Student: The target is a HIT domain-containing protein from the Terrabacteria group: MDIFCKIINNEIPSYTIYEDEIVKVFLDVNPNHIGHTLIVPKKHYQDFFDIDEEALHHILKVAKEIAALLKERLNYDGISLCENNGLGQEVKHFHLHLIPKYNNEEKLSLEEVYNKLK

The starting antibody Fv, numbered sequentially along each chain, is: VH: EVQLQQSGAELVKPGASVKISCKASGYTFTIHHINWVKQSRGKSLEWIGYITPLVGEANYNQRFKGKATLTVDKSSSTAYIQLNSLTSEDSAVYYCARGSDEDNFTMAYWGQGTSVTVSS VL: DIVMTQTTSSLSASLGDRVTISCRASQDIGNKLNWYQQKPDGTVKLLLYYADKLGSGVPSRFSGSGSGTDYSLTISNLEPEDIATYYCQQYKNFRFTFGGGTKLEIK

Here is the predicted structure of the unmutated complex.
């Protein structure tokens, strides 16, 4: 049972932005930039090659809507979507990163970012 | 403050349809499910379904498929339930409800309820 | 569907009493169970979620316990404001179901 499974089961707290029957969406606690968000399927898939297409489709649908929310509330100048496989994948549980980027990045705590999104 | 304001009471004839609104304020509308719950006079609470405004998808209690249609209007932060082919069995109070910040599968904030009376 | 059973439909107790309300699920729900209070005027409040976690602003005299298929709500030190009907609700499979409710009266 990996750390994302524990977050999904509410065994470890998280800054959860959104949750449905397929995914949980929460802030990365070690963000690259403010608003760095993870979209994690509740069913365990190891990586991009393991995830079924229906789950991946839902994750990307959610990602578009979350990216729009991040833009509205944090006013980023760019956003990267990435998913690591093999080297660079710290947790062997599929997770999509949404990483906002800014010309002039505001200094906000995780709590402040969370409050802006909720 | 989180508020869910429902449209007013409805008196309708059998066979008609009714649409009840639930206007949300005080929070980010798209990231919380909106549940709908039925309660007939003197009876228990009955879950109809929820709609996920973020993606516009609804999840229904099997007993209400074909009876109820859940929709949202993101631009007005309003959720709707439409009830079709009304019979006296549909006379009830209908509630909308939103989950807590901690758990989106709760019903932590409730609308005031909308009474629907179906009479001939 | 997961059937939620509250075998006690009504009960009476005195002010200051400790009351336990039971709820049984037709299958293991993994503590994915909420408790609600409905006042006589129809107002509904979330009391507990995930079997034993207090909802916002809920007094600590309310507590939850149980696991698997058997769950309980305990109200200690009953107060007049506790006159209500109490419902359990499961969310294990995202097809939410309520118990039939337990009406609490204070004599």

Tutor: Every structure and outcome here is a computed prediction, and none has been confirmed by experiment.

Student: With the start as the baseline, what do VH Y50N, VH L54A and VL Y50I do?

Tutor: They bring a large predicted loss. VH L54 lies against target Y18, E65 and I66, while VH Y50 and VL Y50 only graze target E21 and N9, respectively. Alanine may leave leucine's space unfilled, but the variant has no reliable modelled placement to check.

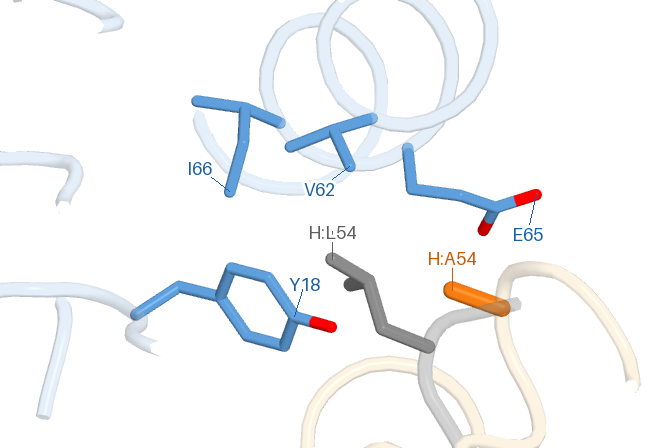
VH L54A near target Y18, V62, E65 and I66, with the old side chain gray, the new one orange and target residues blue. Here and below, any dashes link polar atoms that lie close in one sampled model; the description keeps to bonds found in a majority of the models.

Student: What about VH L54W with VL Y50D and F94V?

Tutor: Predicted affinity is far lower, and the binding geometry is uncertain. Tryptophan could crowd the target helix beside VH 54, and valine could shrink VL F94's contact with target E21.

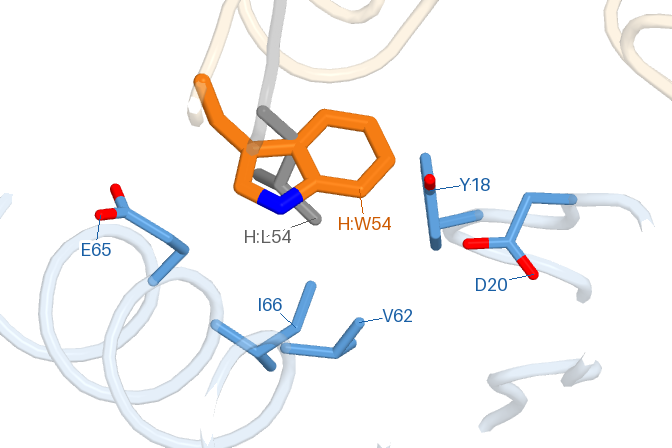
VH L54W, overlaid on the baseline pose, with target Y18, D20, V62, E65 and I66.

Student: And VH I31R, V55E and E57Y?

Tutor: This variant is predicted to bind far more weakly. In the baseline, VH I31 rests on target I17, Y18 and K118, VH V55 meets target K61, and VH E57 forms a salt bridge with that lysine. Tyrosine cannot keep the bridge, and arginine may suit the partly hydrophobic patch poorly, though no dependable pose shows this.

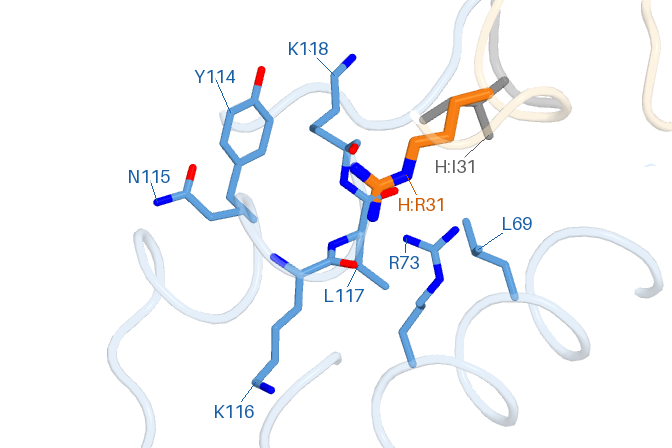
VH I31R, overlaid on the baseline pose, with target residues including L69, R73 and K118.

Student: How do VH V55D, VH D101Y and VL Y50V fare?

Tutor: They give a large predicted loss, with no settled pose. Aspartate replaces a nonpolar contact with target K61, and tyrosine removes a negative charge beside target K118. Either might hurt, but their effects cannot be separated from the VL mutation.

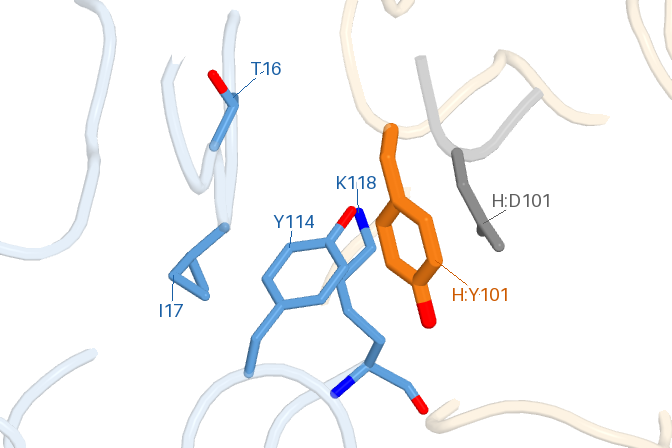
VH D101Y, overlaid on the baseline pose, with target T16, I17, Y114 and K118.

Student: What does VH D101N do alone?

Tutor: Predicted affinity is about the same, so the baseline stays. Aspartate sits against target K118, whereas neutral asparagine only brushes it and Y114. That contact and its charge seem to contribute little.

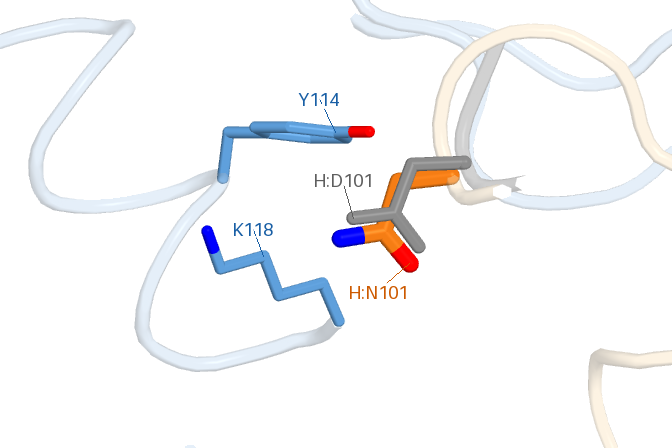
VH D101N with target Y114 and K118.

Student: Suppose VH I31T, L54Y and D101L come together?

Tutor: The Fv is predicted to bind much more weakly and cannot be placed with confidence. Threonine offers target I17 and Y18 less hydrophobic surface, tyrosine adds bulk near target E65 and I66, and leucine removes the acid beside target K118. Which matters most is unresolved.

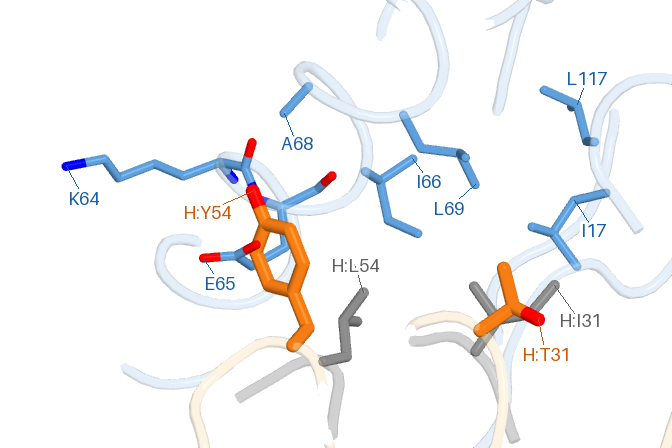
VH I31T and L54Y, overlaid on the baseline pose, with target residues including I17, E65, I66 and L69.

Student: What about VH V55L?

Tutor: Predicted binding is essentially unchanged, and valine stays. Leucine keeps the contact with target K61 and also reaches V62, so there appears to be room for it, without a clear benefit.

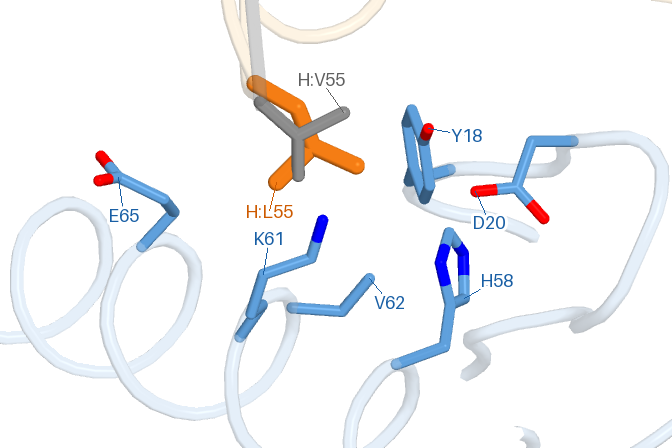
VH V55L with target residues including K61, V62 and E65.

Student: And VH I31L, VH F105T and VL F94L?

Tutor: Predicted affinity is much lower. VH L31 adds target L69 to its contacts, VH L54 and V55 gain target V62, and VL L94 still meets target E21. However, VH T105 gives up phenylalanine's packing on target E19 and D20, and VH H33 loses its hydrogen bond to the E19 backbone. Those losses plausibly outweigh the additions.

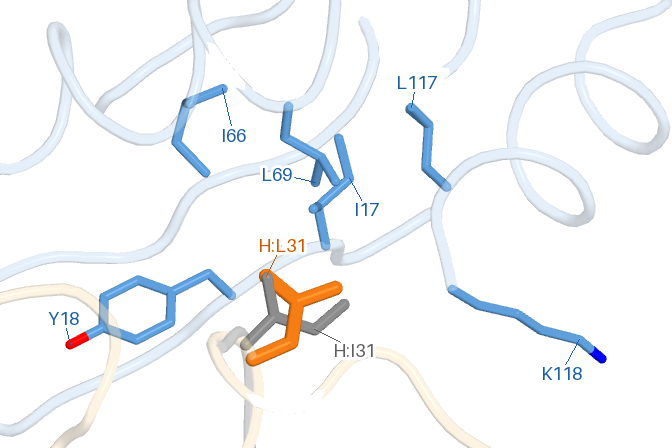
VH I31L with target residues including I17, Y18, L69 and K118.

Student: What happens with VH H33P?

Tutor: It is a predicted loss. Histidine bonds to the target's E19 backbone and leans on D20, while proline, which cannot donate a hydrogen bond, hardly reaches E19. VH N104 also loses its bond to that backbone, suggesting that the disturbance spreads.

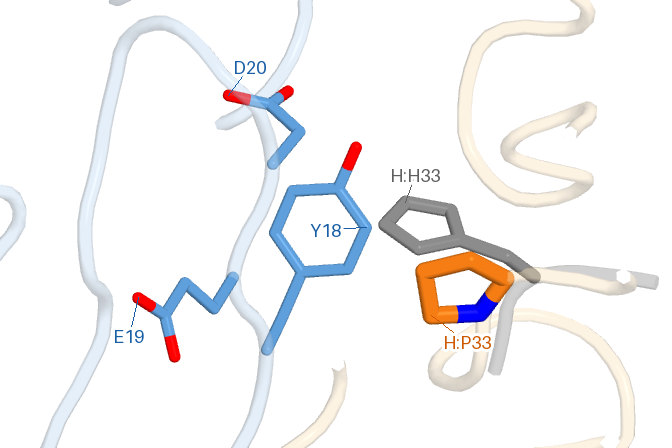
VH H33P with target Y18, E19 and D20.

Student: How about VH T30I, VH I31L and VL F94Y?

Tutor: This variant is predicted to bind more tightly and becomes the baseline. VH I30 skims target Y18, where threonine has no stable contact. VH L31 trades target Y18 for L69 while keeping I17 and K118, VL Y94 stays against target E21, and VH L54 gains target V62. A better hydrophobic fit may be responsible, but no single mutation can take the credit.

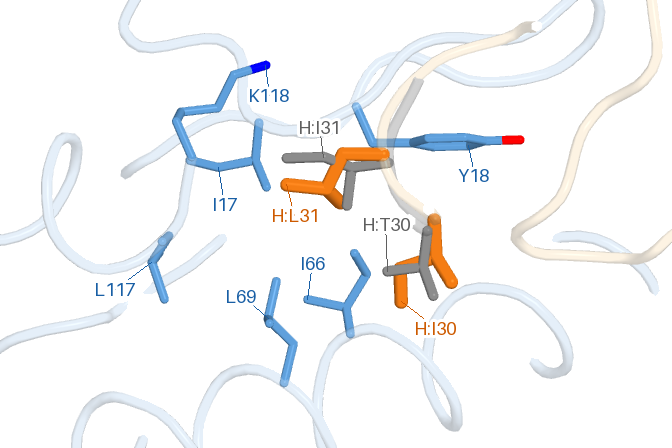
VH I31L and T30I with target residues including I17, Y18, L69 and K118.

Student: What does VL G30S do to that baseline?

Tutor: Predicted affinity holds level, and glycine stays. Neither residue makes a lasting contact with the target, which probably explains it.

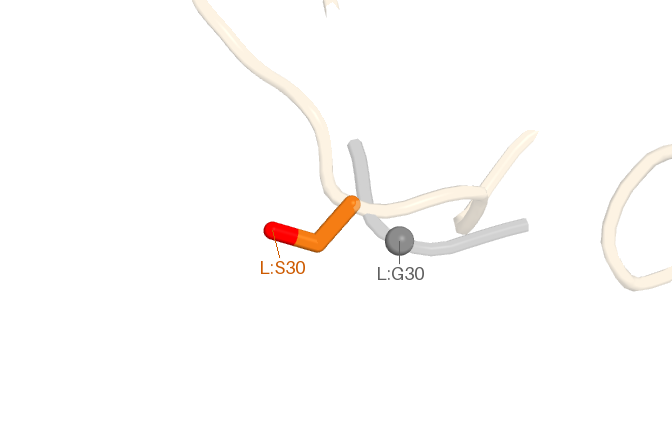
VL G30S, with no target residue close enough to draw.

Student: And VH F105A?

Tutor: It is predicted to bind more weakly. Removing the ring ends its packing on target E19 and D20, and the hydrogen bonds from VH H33 to target E19 and VH N59 to target E21 disappear. New bonds from VH N104 and VL Y94 to target E19 apparently do not compensate.

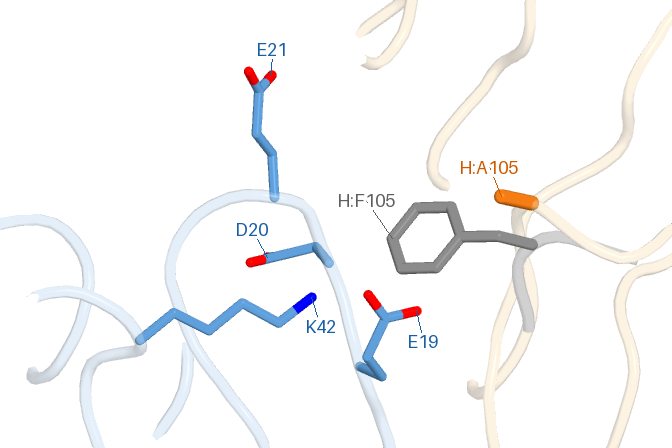
VH F105A with target E19, D20, E21 and K42.

Student: What about VH F105Y?

Tutor: Predicted affinity is lower, so phenylalanine stays. Tyrosine still lies against target E19 and forms hydrogen bonds to target K42 and the D20 backbone. Yet the packing on D20 goes, and VH H33 again loses its backbone bond. Accommodating the hydroxyl may cost more than its bonds return.

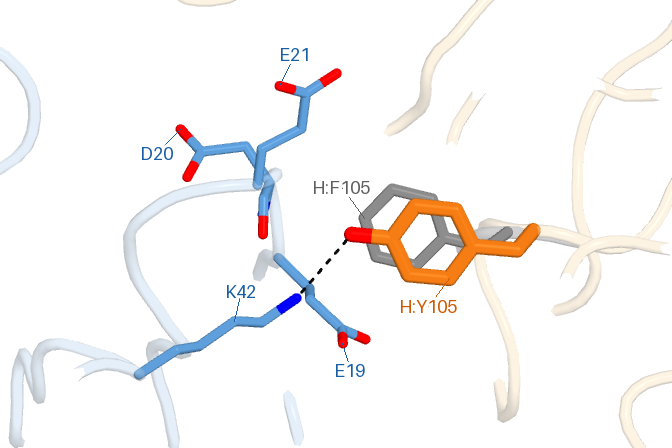
VH F105Y with target E19, D20, E21 and K42.

Student: How does VH N104R fare?

Tutor: It gives a predicted gain and joins the baseline. Asparagine bonds to the backbone of target E19, whereas arginine bonds to that of T16 and I17. Its length and multiple hydrogen bond donors probably suit the backbone carbonyls there. No salt bridge appears, so the gain need not come from pairing charges.

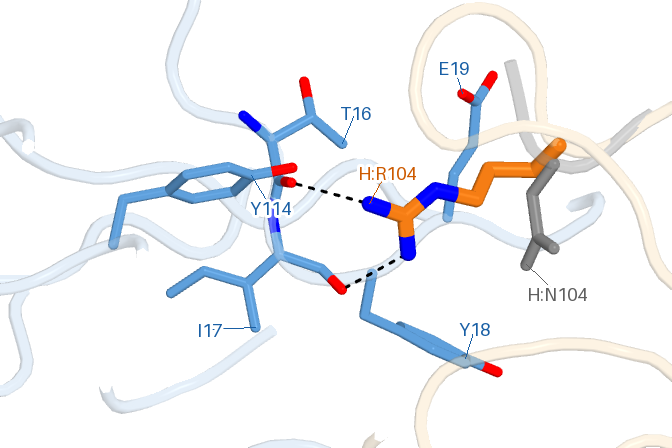
VH N104R with target T16, I17, Y18, E19 and Y114.

Student: What follows from VH L31W, T52I and R104N?

Tutor: A large predicted loss follows, without a trustworthy pose. Reverting VH 104 removes the arginine that reaches target T16 and I17. Tryptophan may also crowd target I17 and L69, and isoleucine may disturb VH T52's fit against target Y18.

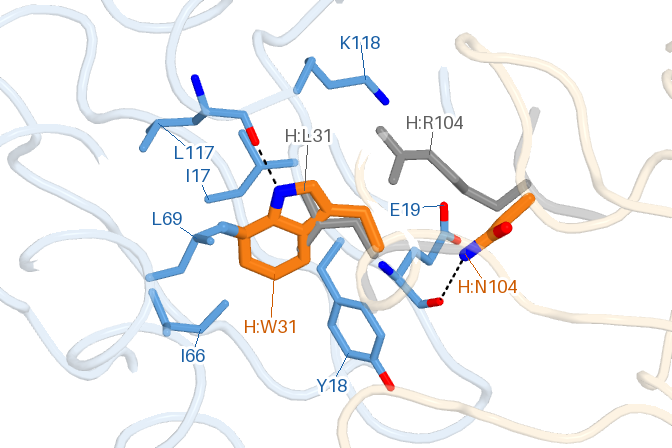
VH L31W and R104N, overlaid on the baseline pose, with target residues including I17, Y18, E19 and L69.

Student: And VH L31I alone?

Tutor: There is no clear predicted change, so leucine stays. Isoleucine keeps target I17 and exchanges L69 for Y18 and K118, while VH L54 picks up target I66. Either isomer seems adequate, hinting that the earlier gain owes something to VH T30I or VL F94Y.

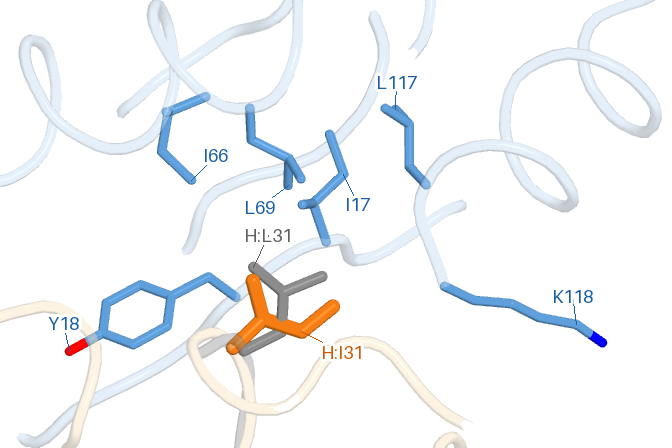
VH L31I with target residues including I17, Y18, L69 and K118.

Student: What about VH T28I, VH L54G and VL Y94W?

Tutor: The variant is predicted to bind far more weakly. VH I28 still touches target L69 and R73 but lacks threonine's hydrogen bonds to R73 and the L117 and K118 backbone. VH G54 loses target Y18 and V62 and scarcely meets E65, and VH T52 also leaves Y18. VL W94 contacts target D20 and E21 but lacks tyrosine's bond to K42. New contacts from VH I30 to target E65 and VH L31 to target K118 seem too little to offset all this.

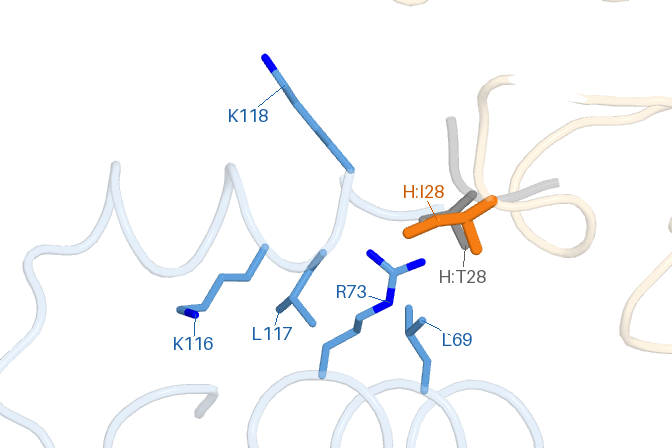
VH T28I with target L69, R73, K116, L117 and K118.

Student: Which design is best overall?

Tutor: The baseline carrying VH T30I, I31L and N104R with VL F94Y is predicted to bind far more tightly than the start, with a confidently modelled interface: VH: EVQLQQSGAELVKPGASVKISCKASGYTFILHHINWVKQSRGKSLEWIGYITPLVGEANYNQRFKGKATLTVDKSSSTAYIQLNSLTSEDSAVYYCARGSDEDRFTMAYWGQGTSVTVSS VL: DIVMTQTTSSLSASLGDRVTISCRASQDIGNKLNWYQQKPDGTVKLLLYYADKLGSGVPSRFSGSGSGTDYSLTISNLEPEDIATYYCQQYKNYRFTFGGGTKLEIK

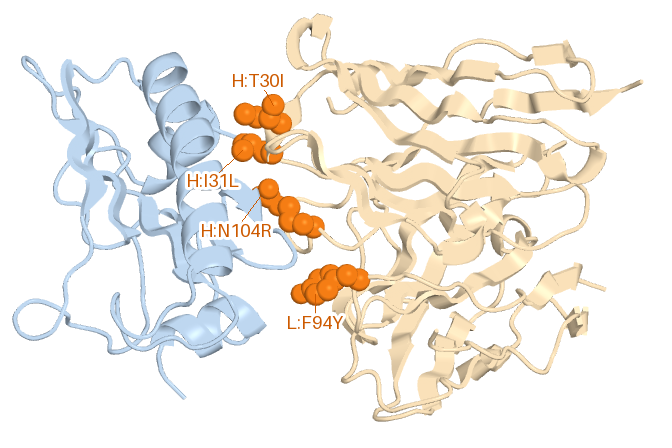
The final complex, with the target pale blue, the binder pale orange and side chains that differ from the start as orange spheres.

Student: What does this target want from a binder?

Tutor: Single mutations give the clearest evidence. The predictions favor histidine at VH 33 and phenylalanine at VH 105 against target E19 and D20, and arginine at VH 104 reaching the target's T16 and I17 backbone. VH 31 accepts leucine or isoleucine, VH 55 valine or leucine, and VH 101 aspartate or asparagine.

Combined mutations point more tentatively to a hydrogen-bonding threonine at VH 28, a medium-sized leucine at VH 54 against target Y18 and the nearby helix, an acid at VH 57 for target K61, and tyrosine at VL 94 by target E21 and K42.

The predictions disfavor combinations that markedly shrink or enlarge VH 54 or make VH 31 polar or bulky. They also disfavor every variant seen to lose VH H33's bond to the target backbone, even when new contacts form elsewhere.